Biochemist: The target is the KTSC domain-containing protein from Methanoculleus: MQRTAVTSAVIESIGYDRGSRALEIAFVDGWVVQYYQVPSTVYQDLVETMPPDPYFYGMIEGQYPSSPVKEAYR

The starting antibody Fv, numbered sequentially along each chain, is: VH: EVQLQESGPSLVKPSQTLSLTCSVTGDSVTSRVWSWIRKFPGNKLEYMGYIFSTGFTYYHPSLKSRISITRDTSKNQYYLQLNSVTTEDTATYYCASAKGDVWGAGTTVTVSS VL: DIVLTQSPATLSVTPGDSVSLSCRASQSVSTNLHWYQQKSHESPRLLIKYASTLESGIPSRFSGSGSGTDFTLSINSVETEDFGMYFCQQGFTSPVTFGGGTKLEIK

Predicted starting complex, target first:
């Protein structure tokens, strides 16, 4: 999935596919995780927050079906 | 063009609740992440918190026990409540977009007996 | 919390001078450092986002540089409209924090 870089302590880049409603997050530690059934408004909030981290922990982590697509490299 | 306008009292007594309104025009209160920011005497700026398009809120940890940010989508407004104010809460209060590209004019609130 | 230290506190210059304002972070903020201008009796105005990206509508005499902990706002050939306060703000780690400001004043 195509991702846009962000600068935060936790999140490296964020991508979203409106057709599948899939959100993909690359973390600074190397993990890449896909989140499913994510409304486009949730994606928009995430990318408009500076940093995205509070929104991710409050609204996304543990709230949507998810699957890792790449392991962390440490 | 997006415009933000703060309104509320200019004087609040210690121990009372400070309540401010931000009126949003040119955009929906649910289309962006909105924030409250204050500037103390001496030019110190503080982000107080945010309200997200989904209604989720995030608050500065030092204010978390006494702050509330809410909205009314039918009026296209969002609100600040700050409980149990002291003279240390005297500041100019701004509503702004979380990205910092749009700011209200600010409203000065004095907390005094 | 990340502390942003701005220096100098006050900078007195003549229109036409070129100046640099410093912002130093207590720990790395990568490039998530932004600059605002606030003139007397006005609200803050975003100048530079992400250390070096000029906000739309801001004159090209403003520029930003740096990453990590040391950041600079530069004004090439100060104009009379540029006098006022300048603040840096980091968005890398919550809570978001501002620097204490630098006052740019006429000599």

Structural biologist: All structures and outcomes here are computed predictions, not measurements.

Biochemist: If the binder carried heavy-chain Y58->H, would predicted binding get stronger?

Structural biologist: No, it would stay about the same. This CDR-H2 tyrosine rests against target P54, and histidine keeps that contact, so a smaller ring seems sufficient.

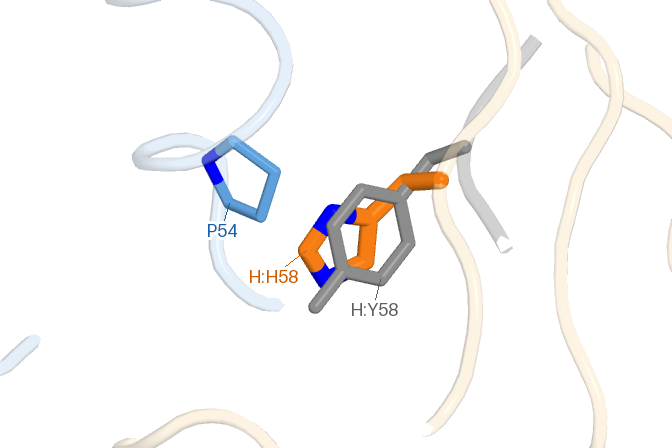
Heavy-chain Y58->H beside target P54, with the old side chain gray, the new orange and the target blue. Only one of the repeated predictions is pictured each time, with dashes for its possible hydrogen bonds; the description keeps to bonds found in a majority of the models.

Biochemist: Is light-chain N32->I predicted to improve on the running best?

Structural biologist: No, it is a large step backward. In CDR-L1, asparagine hydrogen-bonds to target T7, including its backbone. Isoleucine's side chain cannot, which may explain why the complex is no longer modelled reliably.

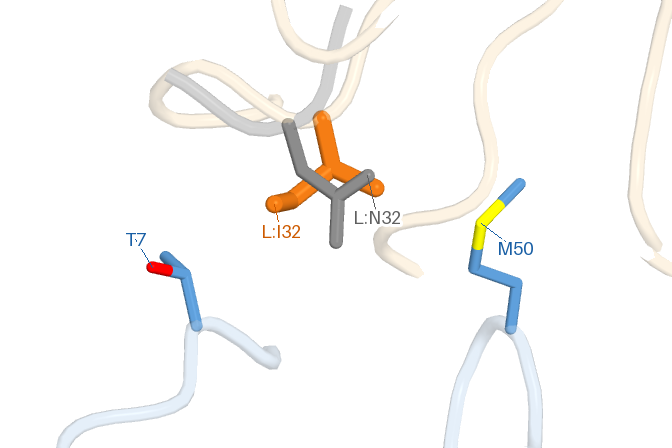
Light-chain N32->I with target T7 and M50.

Biochemist: Does heavy-chain Y58->W raise, lower or preserve predicted binding?

Structural biologist: It preserves it. Tryptophan also lies against target P54, as does light-chain S94 in this candidate. The larger ring brings no evident advantage.

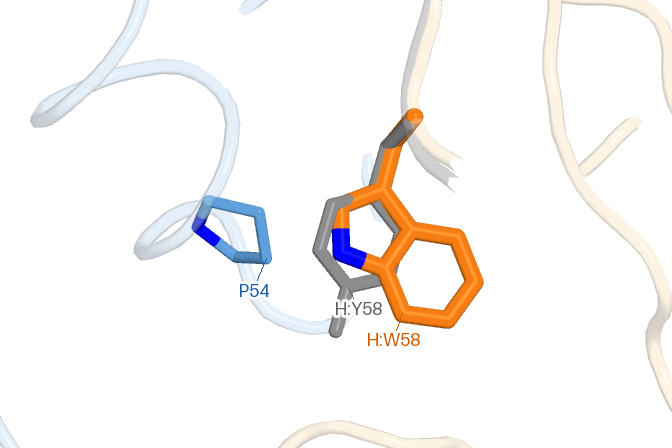
Heavy-chain Y58->W with target P54.

Biochemist: Where is heavy-chain T54->P predicted to land relative to the running best?

Structural biologist: Far below it, with no dependable placement. This CDR-H2 threonine touches target M59 and hydrogen-bonds to target D45 and Y55, engaging D45 through its own backbone too. Proline lacks both hydroxyl and backbone NH, so it probably dismantles that network.

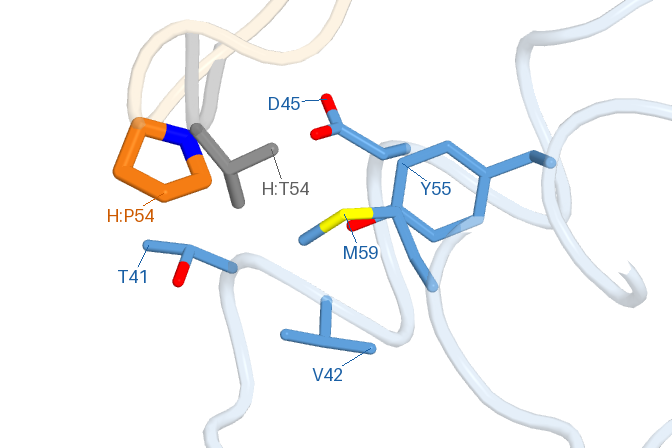
Heavy-chain T54->P, overlaid on the earlier pose, with target T41, V42, D45, Y55 and M59.

Biochemist: Is predicted binding impaired by heavy-chain S53->L + F56->K?

Structural biologist: Yes, severely, and the pose becomes uncertain. In CDR-H2, the serine hydrogen-bonds to target D45, while the phenylalanine covers target Y55, G58 and M59. Leucine removes a hydroxyl and lysine brings charge to a largely nonpolar patch; either could be responsible.

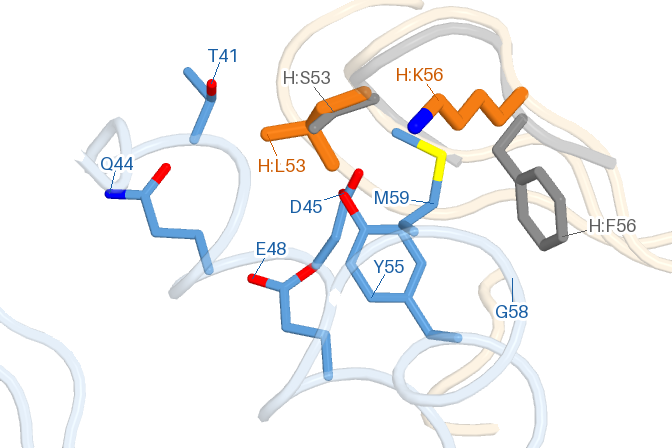
Heavy-chain S53->L + F56->K, overlaid on the earlier pose, with target residues including D45, Y55, G58 and M59.

Biochemist: Would heavy-chain S31->I + Y58->P strengthen predicted binding?

Structural biologist: No, it would weaken, with no trustworthy pose. The CDR-H1 serine only grazes target E48. Proline removes the aromatic ring against target P54 and may distort the backbone, but the two changes cannot be judged separately.

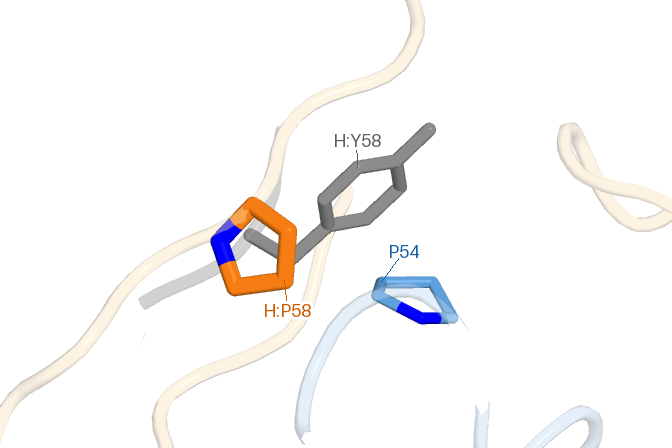
Heavy-chain Y58->P with target P54.

Biochemist: Is heavy-chain T57->I + light-chain S30->R a predicted improvement?

Structural biologist: Yes, and it becomes the running best. Heavy-chain position 57 has no consistent target contact either way. In CDR-L1, serine merely brushes target T7, whereas arginine lies against it and forms a salt bridge with target E12. Heavy-chain V33 and T54 gain contacts with target T49 and V42, respectively, while light-chain N32 loses one hydrogen bond to target T7. The charge pairing is a plausible cause, though neither change is tested alone.

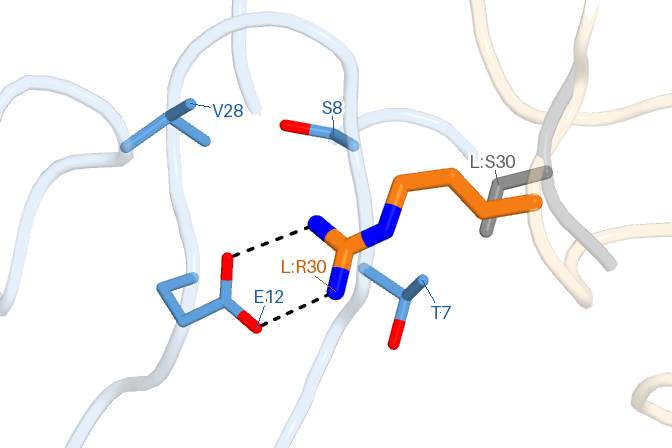
Light-chain S30->R with target T7, S8, E12 and V28.

Biochemist: What does heavy-chain K99->R do to predicted binding?

Structural biologist: It roughly preserves it, so lysine stays. That CDR-H3 lysine leans on target E48; arginine only skims target E48 and M50. Both are positive, and the precise contact seems to matter little.

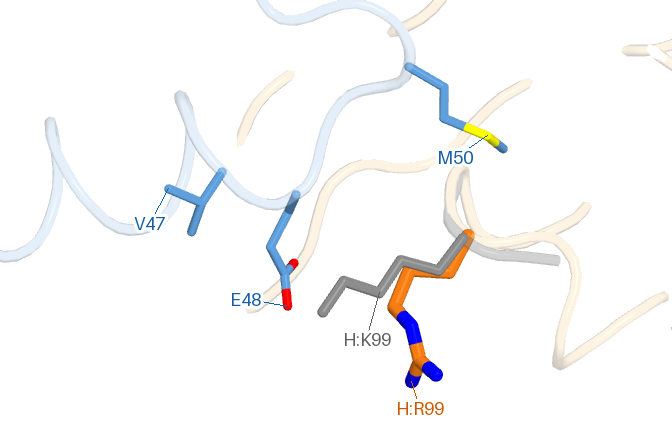
Heavy-chain K99->R with target V47, E48 and M50.

Biochemist: Where do the predictions place light-chain R30->Y?

Structural biologist: Far below the running best, without a reliable pose. Tyrosine cannot keep the salt bridge to target E12. Since the starting serine manages without one, the bulky ring may also fit poorly near target T7.

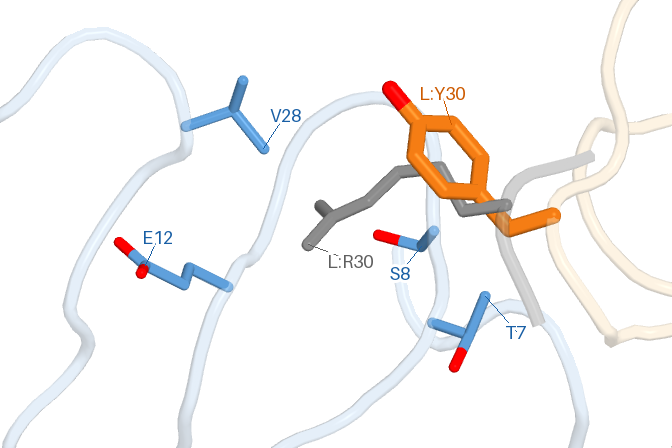
Light-chain R30->Y with target T7, S8, E12 and V28.

Biochemist: Is light-chain G91->D expected to impair binding?

Structural biologist: Yes. This CDR-L3 glycine lightly touches target M50 and P51. Aspartate presses against M50, but light-chain R30 loses its salt bridge to target E12. That loss, or a charge beside nonpolar methionine, could explain the decline.

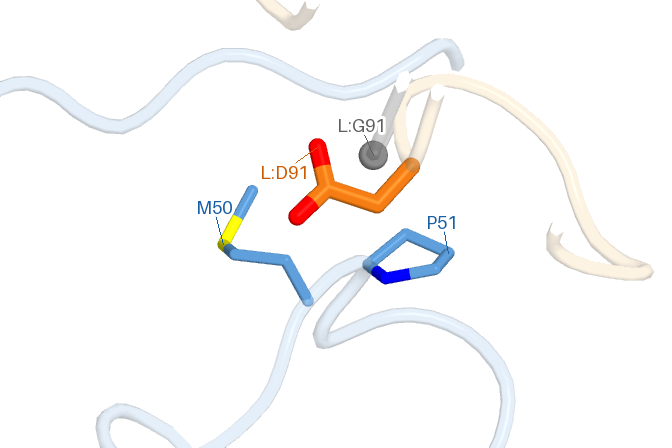
Light-chain G91->D with target M50 and P51.

Biochemist: With heavy-chain V33->I, would predicted binding get stronger?

Structural biologist: Yes, making this the running best. The CDR-H1 valine contacts target D45 and T49; isoleucine contacts target E48 and T49. Light-chain N32 gains contact with target M50, while heavy-chain K99 loses its hold on target E48. The extra carbon probably fills the space better.

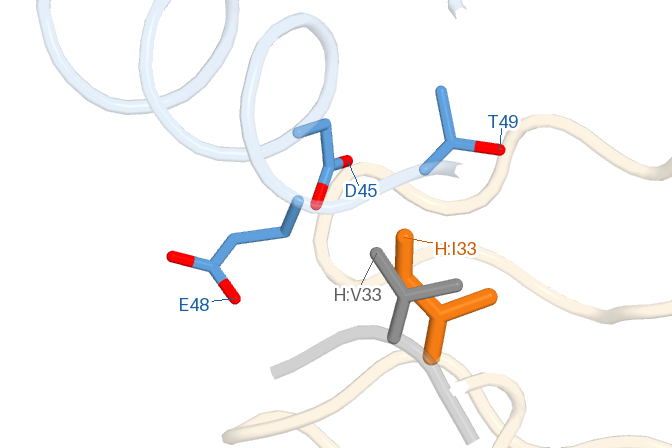
Heavy-chain V33->I with target D45, E48 and T49.

Biochemist: Does light-chain S94->G improve on the running best in the predictions?

Structural biologist: No, it is a major step backward. Here the CDR-L3 serine sits against target P54, while glycine only grazes target P51. That small loss hardly explains the drop; added loop flexibility might contribute.

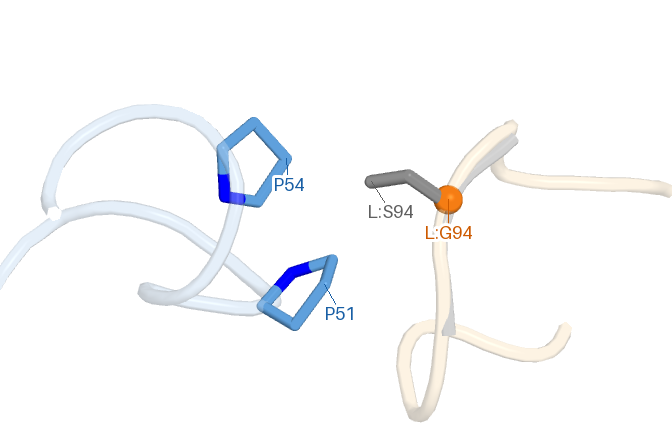
Light-chain S94->G with target P51 and P54.

Biochemist: Does heavy-chain A98->Q raise, lower or preserve computed binding?

Structural biologist: It raises it greatly, and is carried forward. The CDR-H3 alanine makes no lasting target contact. Glutamine hydrogen-bonds to target T49 and the backbone of target M50, and heavy-chain K99 regains target E48. Its length and amide apparently reach polar partners that alanine cannot.

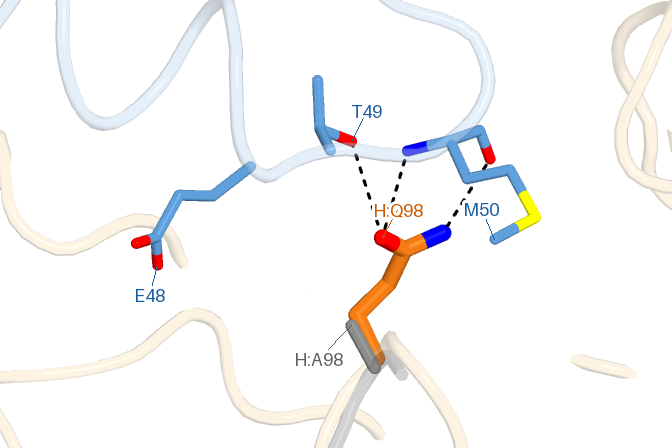
Heavy-chain A98->Q with target E48, T49 and M50.

Biochemist: Where does heavy-chain F56->W land in the predictions?

Structural biologist: On par with the running best, so phenylalanine stays. Tryptophan keeps the contacts with target Y55, G58 and M59 and adds target P54. Either ring seems to cover this patch adequately.

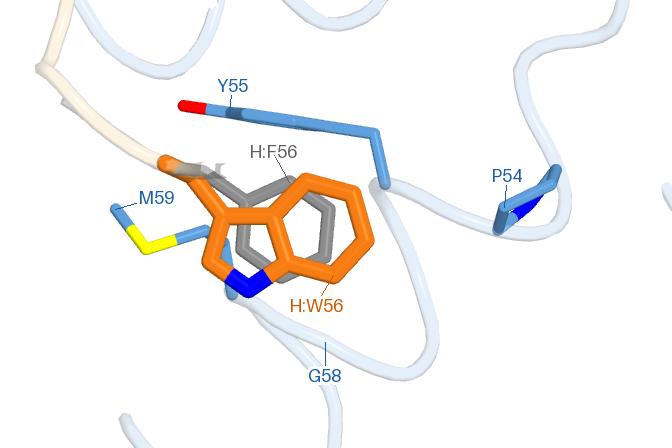
Heavy-chain F56->W with target P54, Y55, G58 and M59.

Biochemist: Does heavy-chain T54->R impair predicted binding?

Structural biologist: Yes, badly. Threonine nestles against target T41, V42 and D45, hydrogen-bonding to D45 and Y55; arginine retains only T41. Heavy-chain F56 gains target P54, but heavy-chain S53 loses its backbone hydrogen bond to target D45, and heavy-chain Q98 its bond to target T49. Despite the nearby negative charge, arginine seems too large. Like proline, it lacks threonine's hydroxyl.

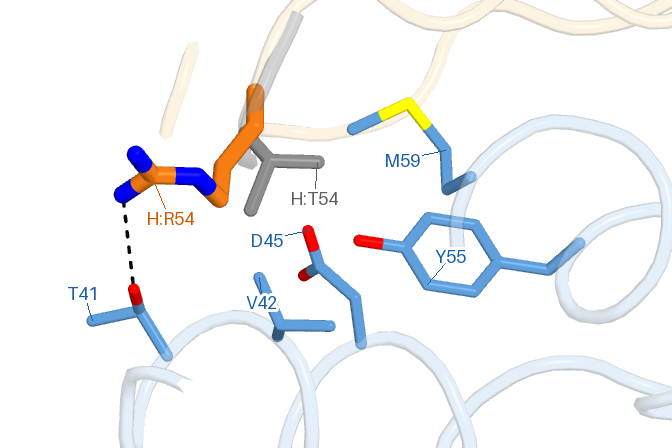
Heavy-chain T54->R with target T41, V42, D45, Y55 and M59.

Biochemist: Which design is best overall?

Structural biologist: The one carrying heavy-chain V33->I + T57->I + A98->Q and light-chain S30->R. It is predicted to bind far better than the start, with a confidently modelled interface.

Its sequence is: VH: EVQLQESGPSLVKPSQTLSLTCSVTGDSVTSRIWSWIRKFPGNKLEYMGYIFSTGFIYYHPSLKSRISITRDTSKNQYYLQLNSVTTEDTATYYCASQKGDVWGAGTTVTVSS VL: DIVLTQSPATLSVTPGDSVSLSCRASQSVRTNLHWYQQKSHESPRLLIKYASTLESGIPSRFSGSGSGTDFTLSINSVETEDFGMYFCQQGFTSPVTFGGGTKLEIK

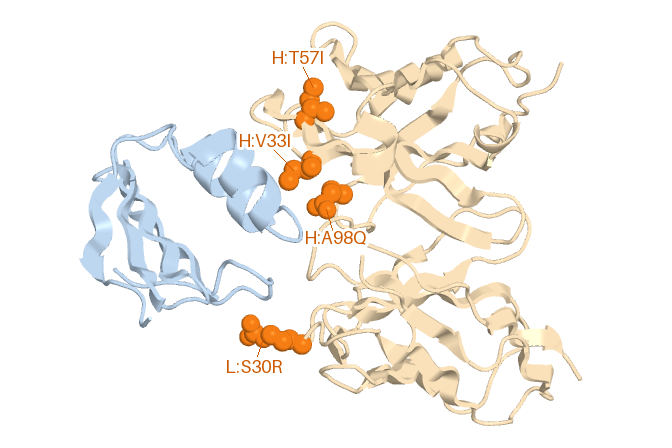
The final complex, target pale blue and binder pale orange, with side chains that differ from the start as orange spheres.

Biochemist: What does this target want from a binder?

Structural biologist: The predictions favor small hydroxyl side chains at heavy-chain 53 and 54 around target D45, glutamine at heavy-chain 98 for target T49 and M50, and isoleucine at heavy-chain 33 against target E48 and T49. Aromatic rings suit heavy-chain 56 and 58 over the target's P54 to M59 patch, with no gain from enlarging them.

They also favor light-chain R30 facing target E12, N32 bonding to target T7's backbone, and S94 beside target P54. Heavy-chain F52 and light-chain H34, Y50 and F92 contribute contacts but are never varied.

Avoid proline or arginine at heavy-chain 54 and, in the light chain, tyrosine at 30, isoleucine at 32, aspartate at 91 and glycine at 94. Overall, the predictions favor keeping the existing hydrogen bonds while extending short side chains toward matching partners.